# Designing an antibody against a lipocalin-like protein

An aspartate sits in a loop of this lipocalin-like domain-containing protein from an Acidobacteriota bacterium, placing a negative charge in a site rich in leucine, isoleucine and valine. The binder facing it is an antibody Fv, made of VH and VL chains. All structures and binding effects described here come from computer prediction, not from experiments.

The target, possibly one domain of the full protein: MLAMSVVPSSVRAACTNHTGAGTWGFSTSGSIPAIGAVAATGIFTQDVSGKITGKQTRSLNGDIADETFTGTGTINPDCTGTATIQVFESGVLVRTTTLNVVYDDGGREARAVFTSLVLADGTSLPTIITFEARRVFPKKSD

The starting antibody: VH: QVQLQQPGAELVQPGTSVRLSCKASGYPFKYFNIHWVKQRPGQGLEWIGEILISLRFINYNEKFKTKATLTVDKSSSTAYMQLSSLTSEDSAVYYCTRKNEGPAAFAYWGQGTLVTVSA VL: DIQMTQSPASLSASVGETVTITCRASGNVYNKLAWYQQKQGKSPQLLVYNADKLADGVPSRFSGSESGTQYSLKINSLQPEDFGSYYCQHYYEPPFTFGSGTKLELK

Co-folded model of the target and the binder:
Amino acid sequence: MLAMSVVPSSVRAACTNHTGAGTWGFSTSGSIPAIGAVAATGIFTQDVSGKITGKQTRSLNGDIADETFTGTGTINPDCTGTATIQVFESGVLVRTTTLNVVYDDGGREARAVFTSLVLADGTSLPTIITFEARRVFPKKSD
Amino acid sequence: QVQLQQPGAELVQPGTSVRLSCKASGYPFKYFNIHWVKQRPGQGLEWIGEILISLRFINYNEKFKTKATLTVDKSSSTAYMQLSSLTSEDSAVYYCTRKNEGPAAFAYWGQGTLVTVSA
Amino acid sequence: DIQMTQSPASLSASVGETVTITCRASGNVYNKLAWYQQKQGKSPQLLVYNADKLADGVPSRFSGSESGTQYSLKINSLQPEDFGSYYCQHYYEPPFTFGSGTKLELK
């Protein structure tokens, strides 16, 4: 498969901290090889400082739970970014994840892959999980 | 206070099975792995395996994979280890233990159950 | 599997002496290394984690250090309550293995 070559002359549509700000609906899917299949759907807000809060329903190998999460995100001018997310069940931290993110479609969509998953006791688990998000309320053009 | 409570002793016959218990209190039980460790009299410590209740994640030391079976009962906050086909080599003290948050070292230990497999 | 080679197997010392116990890992454990104390008839107690960090409530006379794959536990000015067995353990990747132990006895 050919690697996509990106030339940042598209800096004319460069991303800023505002690119991630707003309310987002999302899904995740993939696997944690040590556990099994994973899927989730949810909603989050991100502010202009990169602070993230949200909630999700997740399935881990068929075990369903409702979770909340908080975190931080960083957005680069080339529309790439990272996020670190703390996930909670019933107020108890259950895992911390990191993601590499790309914003596209004029900042209306985001795609990501998980880059780490660490359980509350420090156990690191490999993941193969993708993330897709769209704005719930698209911003008007100025 | 995190506490892990184990019965003090079990006397069992060769060829049978035994189920050891580890009752947890003082923390949200289903979100932390319970680990099991074997210590033969006068000898060192061996890690048997771990179980995370909320995700059904179970990881065994290969040496113990056919000997030990780890389970949990969420409603009673109790972890179990069943040892099968007992021999004299299984006579030991068995500990349940839990890692501390973040540092991942074993900070909380049960008092241990002495299993004696009679001849 | 990563093995922990612990020495010495036993050690006699007097109150007030300084002793050092060592463990060598057969591969890199990235300082995911703990030391435990176990007194006769009791469960192990965590002394040191991440090679050089003292667990809560552990006296400052205990210290851990590392050089490459070699790890050391030093006990300055031994007290009567320090006699017992000591174990190192790595927790980098399963299986988590322990050293064979050091029995520290009163001379």

Numbering runs sequentially along each chain, not by an antibody scheme. Antibody residues carry VH or VL; unmarked residues are the target's. Initially, that aspartate, D121, lies near the similarly charged VH E50, while VH Y31, VH L55 and VH F57 supply the packing. Each step makes replacements in the best design so far, the incumbent.

1. What does VH L55S/F57E/E101I/A104R do? VH L55 rests against I35, L60 and L119, and VH F57 against I35 and L125; the other two make no lasting contact. The variant is predicted to bind more weakly and has no reliable placement. Polar side chains probably suit this greasy patch poorly.

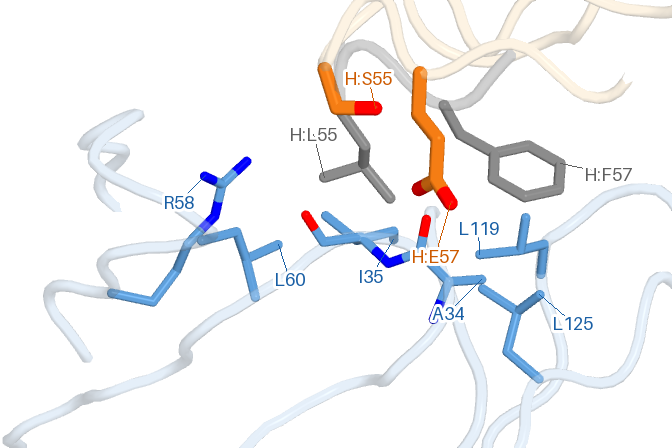
VH L55S/F57E laid onto the earlier pose near I35, L60, L119 and L125, with old side chains gray, new ones orange and target residues blue. The close-ups each come from a single predicted structure, whose polar contacts are dashed; the description keeps to bonds found in a majority of the models.

2. VH S54 only grazes R58 and D63, so what comes of VH S54Y? It is predicted to be helpful, and the variant becomes the incumbent. The tyrosine lies against V94, and a backbone hydrogen bond appears between VH G102 and A120. The ring likely reaches nonpolar surface that serine cannot.

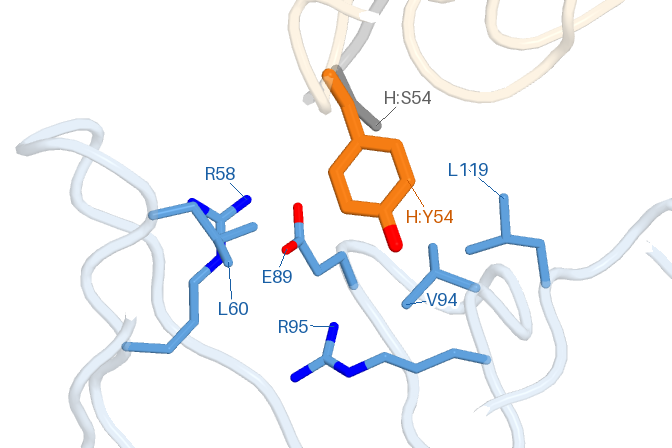
VH S54Y beside R58, E89 and V94.

3. How does VH Y31K/R56Q/F57V/G102F fare? VH Y31 hydrogen-bonds to E89 and covers V92 and V94, VH R56 brushes N61 and D63, VH F57 meets I35, and VH G102 bonds to A120. The set is predicted to be very harmful. No dependable complex emerges, perhaps because two aromatic contacts go at once.

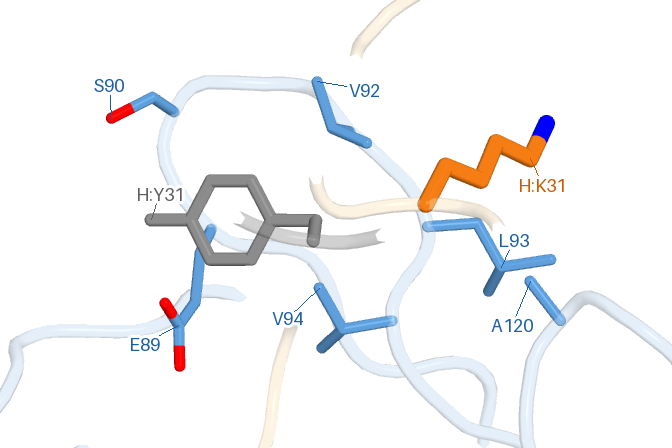
VH Y31K with E89, V92 and V94.

4. What about VH Y31Q/F32Y/E101D/G102R? Besides the same partners of VH Y31 and VH G102, this involves V92, touched by VH F32, and A120, grazed by VH E101. The design is predicted to bind more weakly, and its position is uncertain. Losing the VH Y31 ring is again a plausible cause.

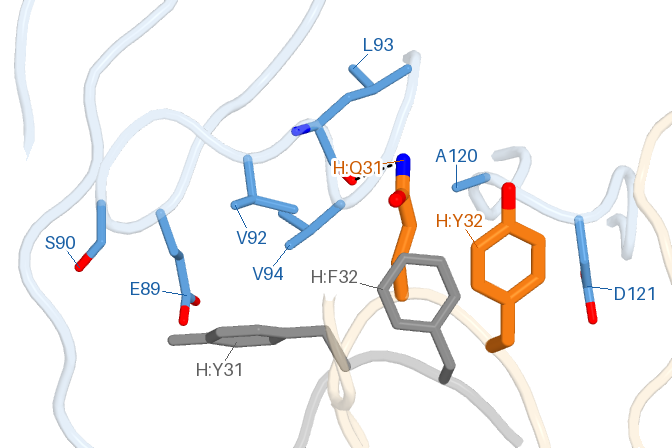
VH Y31Q/F32Y near E89, V92, V94 and A120.

5. Does VH E101A matter, given that the glutamate only skims A120? The replacement is predicted to be harmless but no real gain, so the incumbent stays. Alanine makes no lasting contact, suggesting that this side chain contributes little here.

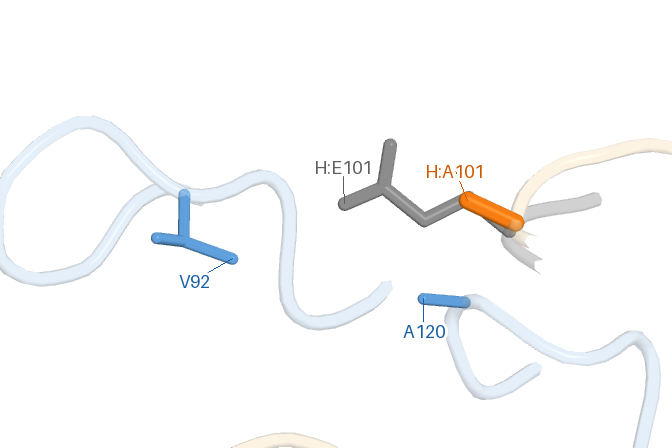
VH E101A with V92 and A120.

6. What follows from VH Y31H/R56Q/F57L/K99N? The first three positions face E89, D63 and I35, as in step 3, and VH K99 leans on D121. Much weaker binding is predicted, with no trustworthy pose. Smaller side chains may leave too little packing, though no single replacement can be blamed.

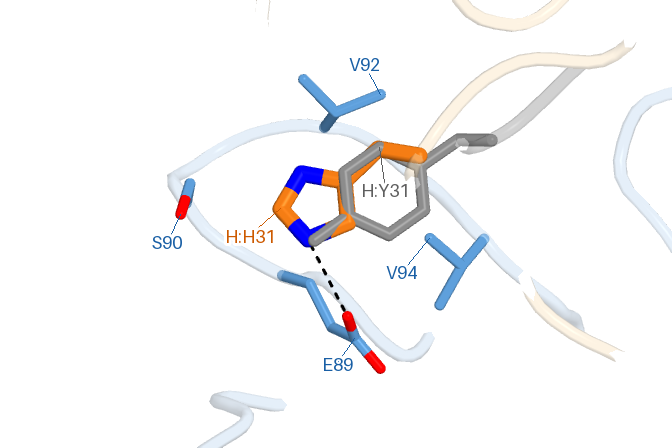
VH Y31H beside E89, S90, V92 and V94.

7. How does the target receive VH N33P/L55Y/F57W/A105G? VH N33 grazes D121, VH L55 covers I35, L60 and L119, VH F57 touches I35, and VH A105 has no regular partner. This design is predicted to bind more tightly and takes over as incumbent. VH Y55 keeps the packing and adds hydrogen bonds to R95 and the V94 backbone. VH W57 bonds to the A34 backbone while covering I35 and L125, and VH K30 gains a salt bridge with E89. Rings that both pack and hydrogen-bond probably help, although the four replacements are not tested separately.

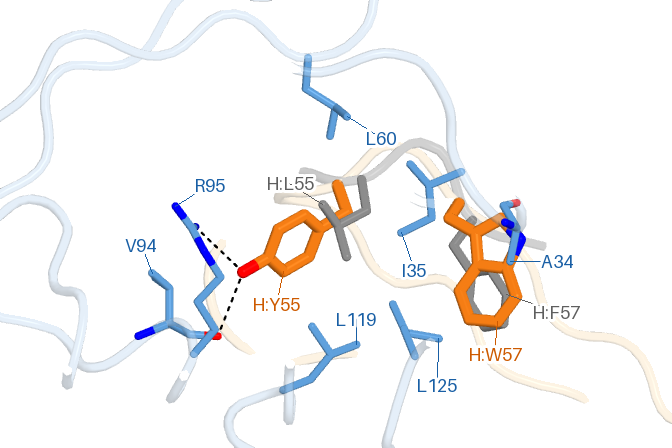
VH L55Y/F57W among A34, I35, L60, V94, R95 and L119.

8. What is the effect of VH K30T/Y55F/W57F/G102K? The first three residues make the polar contacts just described, and VH G102 now only brushes A120 and D121. The combination is predicted to be harmful. Both phenylalanines still pack, but the salt bridge and the hydrogen bonds at these positions disappear, suggesting that hydrophobic contact is only part of their value.

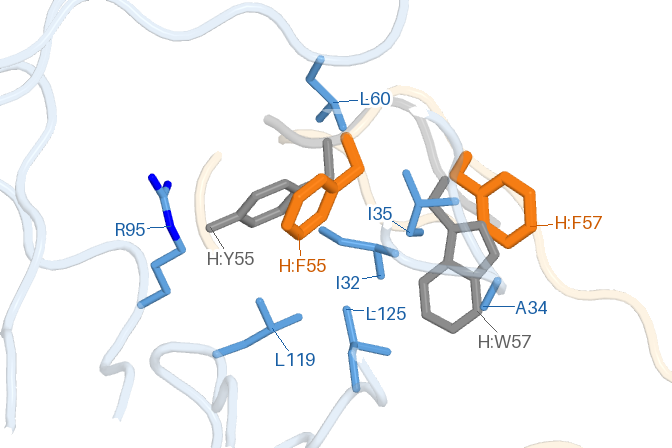
VH Y55F/W57F near A34, I35, L60 and R95.

9. Does VH E101A behave differently in this incumbent, where the glutamate has no consistent partner? Predicted binding is about the same, and the replacement is not kept. Alanine finds no partner either, which may explain the indifference.

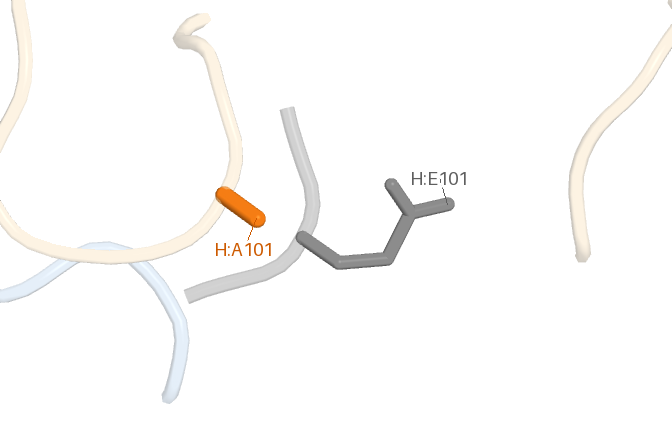
VH E101A, with no target residue close enough to draw.

10. Where does VH F32L/Y55F/G102Y/P103E lead? VH F32 is currently unengaged, VH Y55 packs and bonds as before, and VH G102 and VH P103 skim the D121 loop. The variant is predicted to bind far more weakly and cannot be placed with confidence. Losing the tyrosine hydroxyl and bringing an acid toward D121 could both contribute.

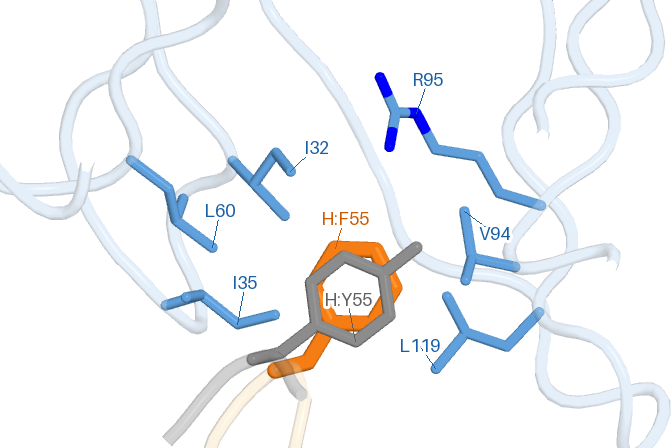
VH Y55F with I35, L60, V94, R95 and L119.

11. And VH P28W/E50H/R56N/W57M? VH P28 has no stable contact, VH E50 sits near D121, VH R56 forms a salt bridge with D63, and VH W57 holds A34, I35 and L125. Together these are predicted to be very harmful, leaving no convincing pose. Any relief of charge repulsion is presumably outweighed by other costs, such as removing the salt bridge and the ring.

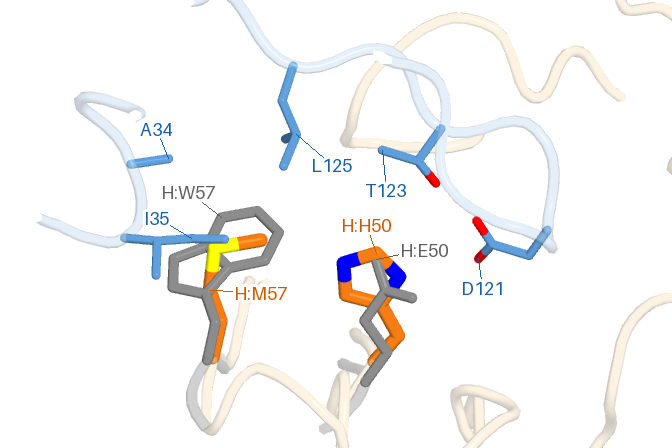
VH W57M/E50H near A34, I35, D121 and L125.

12. What happens with VH R56K/W57H/N100D/E101A? VH R56 pairs with D63 and VH W57 bonds to A34, while the other two lack steady partners. Tighter binding is predicted, making this the incumbent. VH K56 keeps the salt bridge, VH H57 bonds to the backbones of both A34 and I35, and VH A101 settles against D121, which is no longer close to VH E50. The added backbone bonding and eased repulsion may explain the gain; VH E101A alone makes little difference in earlier designs.

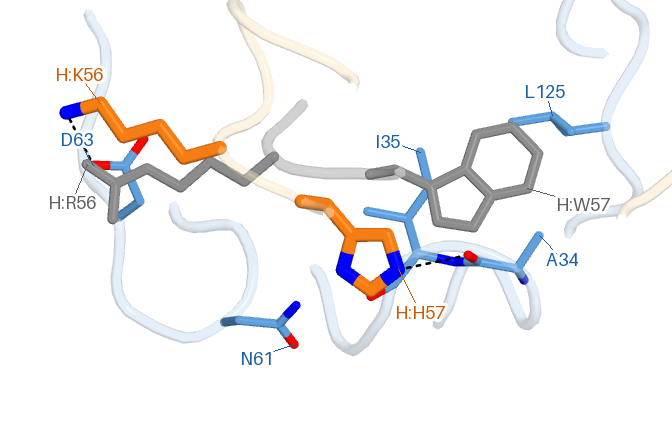
VH W57H/R56K beside A34, I35 and D63.

13. How does VH P33N/K56R/H57Y do alongside VL K32D? VH P33 rests on D121, VH K56 pairs with D63, VH H57 bonds to A34 and I35, and VL K32 has no firm contact. The design is predicted to bind much more weakly. VH N33 bonds to D121 and VH R56 retains the salt bridge, but VH Y57 only packs. Tyrosine probably cannot position a donor as the ring nitrogens of histidine and tryptophan do.

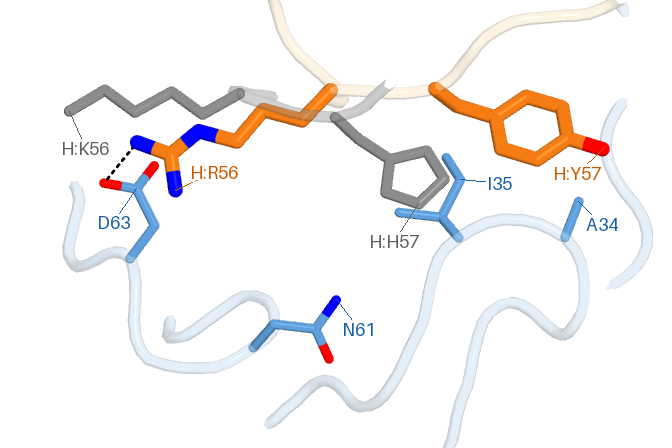
VH H57Y/K56R with A34, I35, N61 and D63.

14. What of VH F32Y/Y54L/N59T with VL Y91L? VH F32 now lies on A120 and D121, VH Y54 bonds to E67 and touches E89 and V94, VH N59 grazes A34, and VL Y91 is unengaged. The set is predicted to be very harmful. VH L54 still packs but loses the E67 bond, the pose shifts, and the links from VH K30 to E89 and VH Y55 to R95 break. VH Y54 may help keep its neighbors aligned.

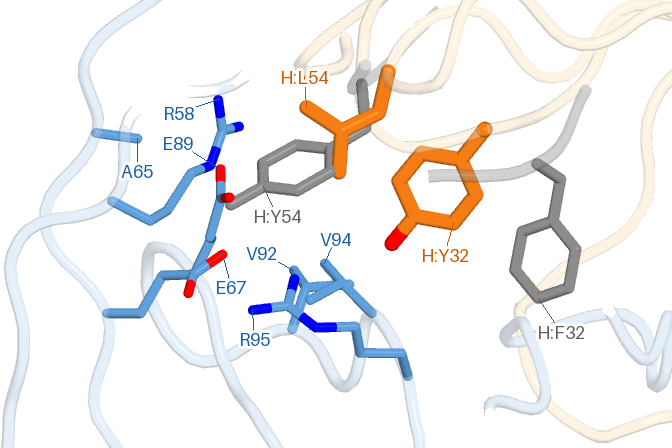
VH Y54L/F32Y near E67, E89, V92 and V94.

15. Does VL K32R change anything, when the lysine has no lasting hold on the target? It is predicted to be harmless, with no clear benefit, and the incumbent stands. The arginine brushes G122 and S124, and VH A104 meets G122, contacts apparently too modest to matter.

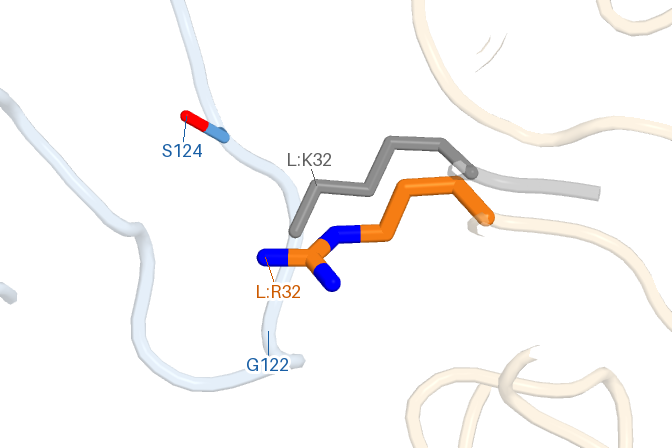
VL K32R beside G122 and S124.

16. What does VH Y55L/K99Y/D100I/A101H bring? VH Y55 covers L60 and L119 and bonds to V94 and R95, while the other three touch or graze D121. Far weaker binding is predicted, and no clear pose results. Leucine cannot make the tyrosine's hydrogen bonds, and bulkier residues may crowd the D121 loop.

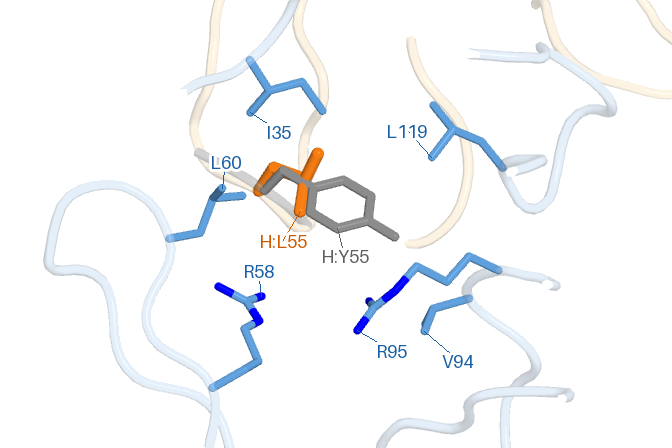
VH Y55L laid onto the earlier pose near L60, V94, R95 and L119.

17. How does VH F32Y/K99R/P103T fare with VL Y30G? VH F32 contacts A120 and D121, VH K99 lies against D121, and the other two have no regular partners. The variant is predicted to bind more tightly and is kept. VH Y32 and VH R99 preserve the packing, and the arginine adds a hydrogen bond to T123. Elsewhere, VH N59 bonds to the A34 backbone, VL P94 meets A34, and VH A104 meets G122. Arginine's longer reach is a plausible contributor, but the credit belongs to the whole set.

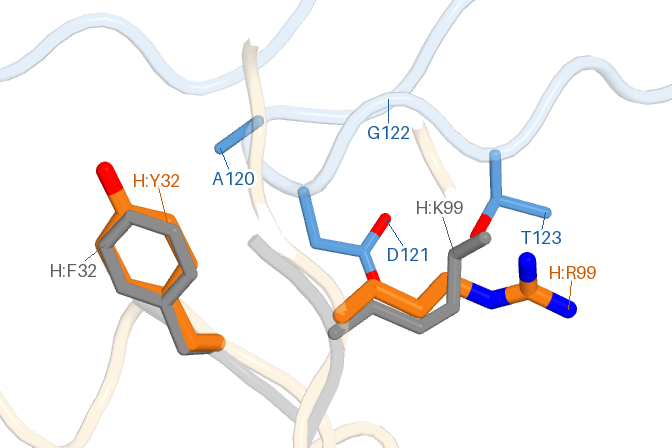
VH K99R/F32Y with A120, D121, G122 and T123.

The design from step 17 is the best overall, with a confidently modelled interface, and is predicted to bind far more tightly than the start. It carries VH F32Y/N33P/S54Y/L55Y/R56K/F57H/K99R/N100D/E101A/P103T/A105G and VL Y30G.

The final antibody: VH: QVQLQQPGAELVQPGTSVRLSCKASGYPFKYYPIHWVKQRPGQGLEWIGEILIYYKHINYNEKFKTKATLTVDKSSSTAYMQLSSLTSEDSAVYYCTRRDAGTAGFAYWGQGTLVTVSA VL: DIQMTQSPASLSASVGETVTITCRASGNVGNKLAWYQQKQGKSPQLLVYNADKLADGVPSRFSGSESGTQYSLKINSLQPEDFGSYYCQHYYEPPFTFGSGTKLELK

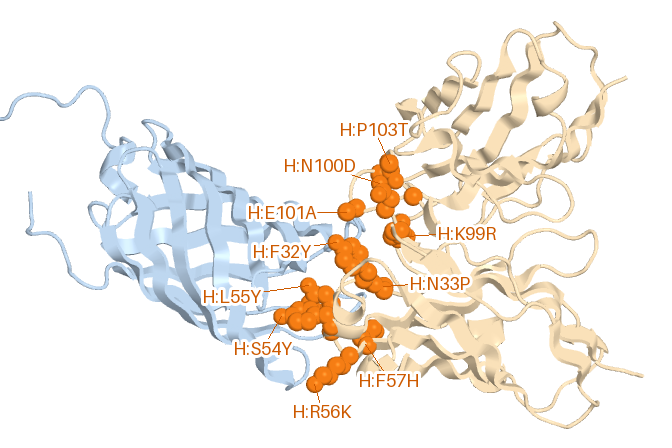
The whole final complex, with the target pale blue, the antibody pale orange and side chains that differ from the start as orange spheres.

For this target, the predictions favor rings that cover nonpolar surface while making a hydrogen bond. VH Y31 covers V92 and V94 and bonds to E89, and VH Y54, the only gain isolated by a single replacement, links V94 and E67. VH Y55 spans I35, L60 and L119 while bonding to V94 and R95. At VH 57, histidine or tryptophan offers a ring nitrogen to the A34 backbone.

Around this core, the predictions favor positive side chains at VH 30 and VH 56, facing E89 and D63. The D121 loop is met by a ring at VH 32, compact residues at VH 33 and VH 101, and a long basic side chain at VH 99. The changes to avoid, all inferred from combined replacements, are giving up the three tyrosines, putting a nonaromatic residue at VH 57, removing the charge at VH 56 and enlarging VH G102.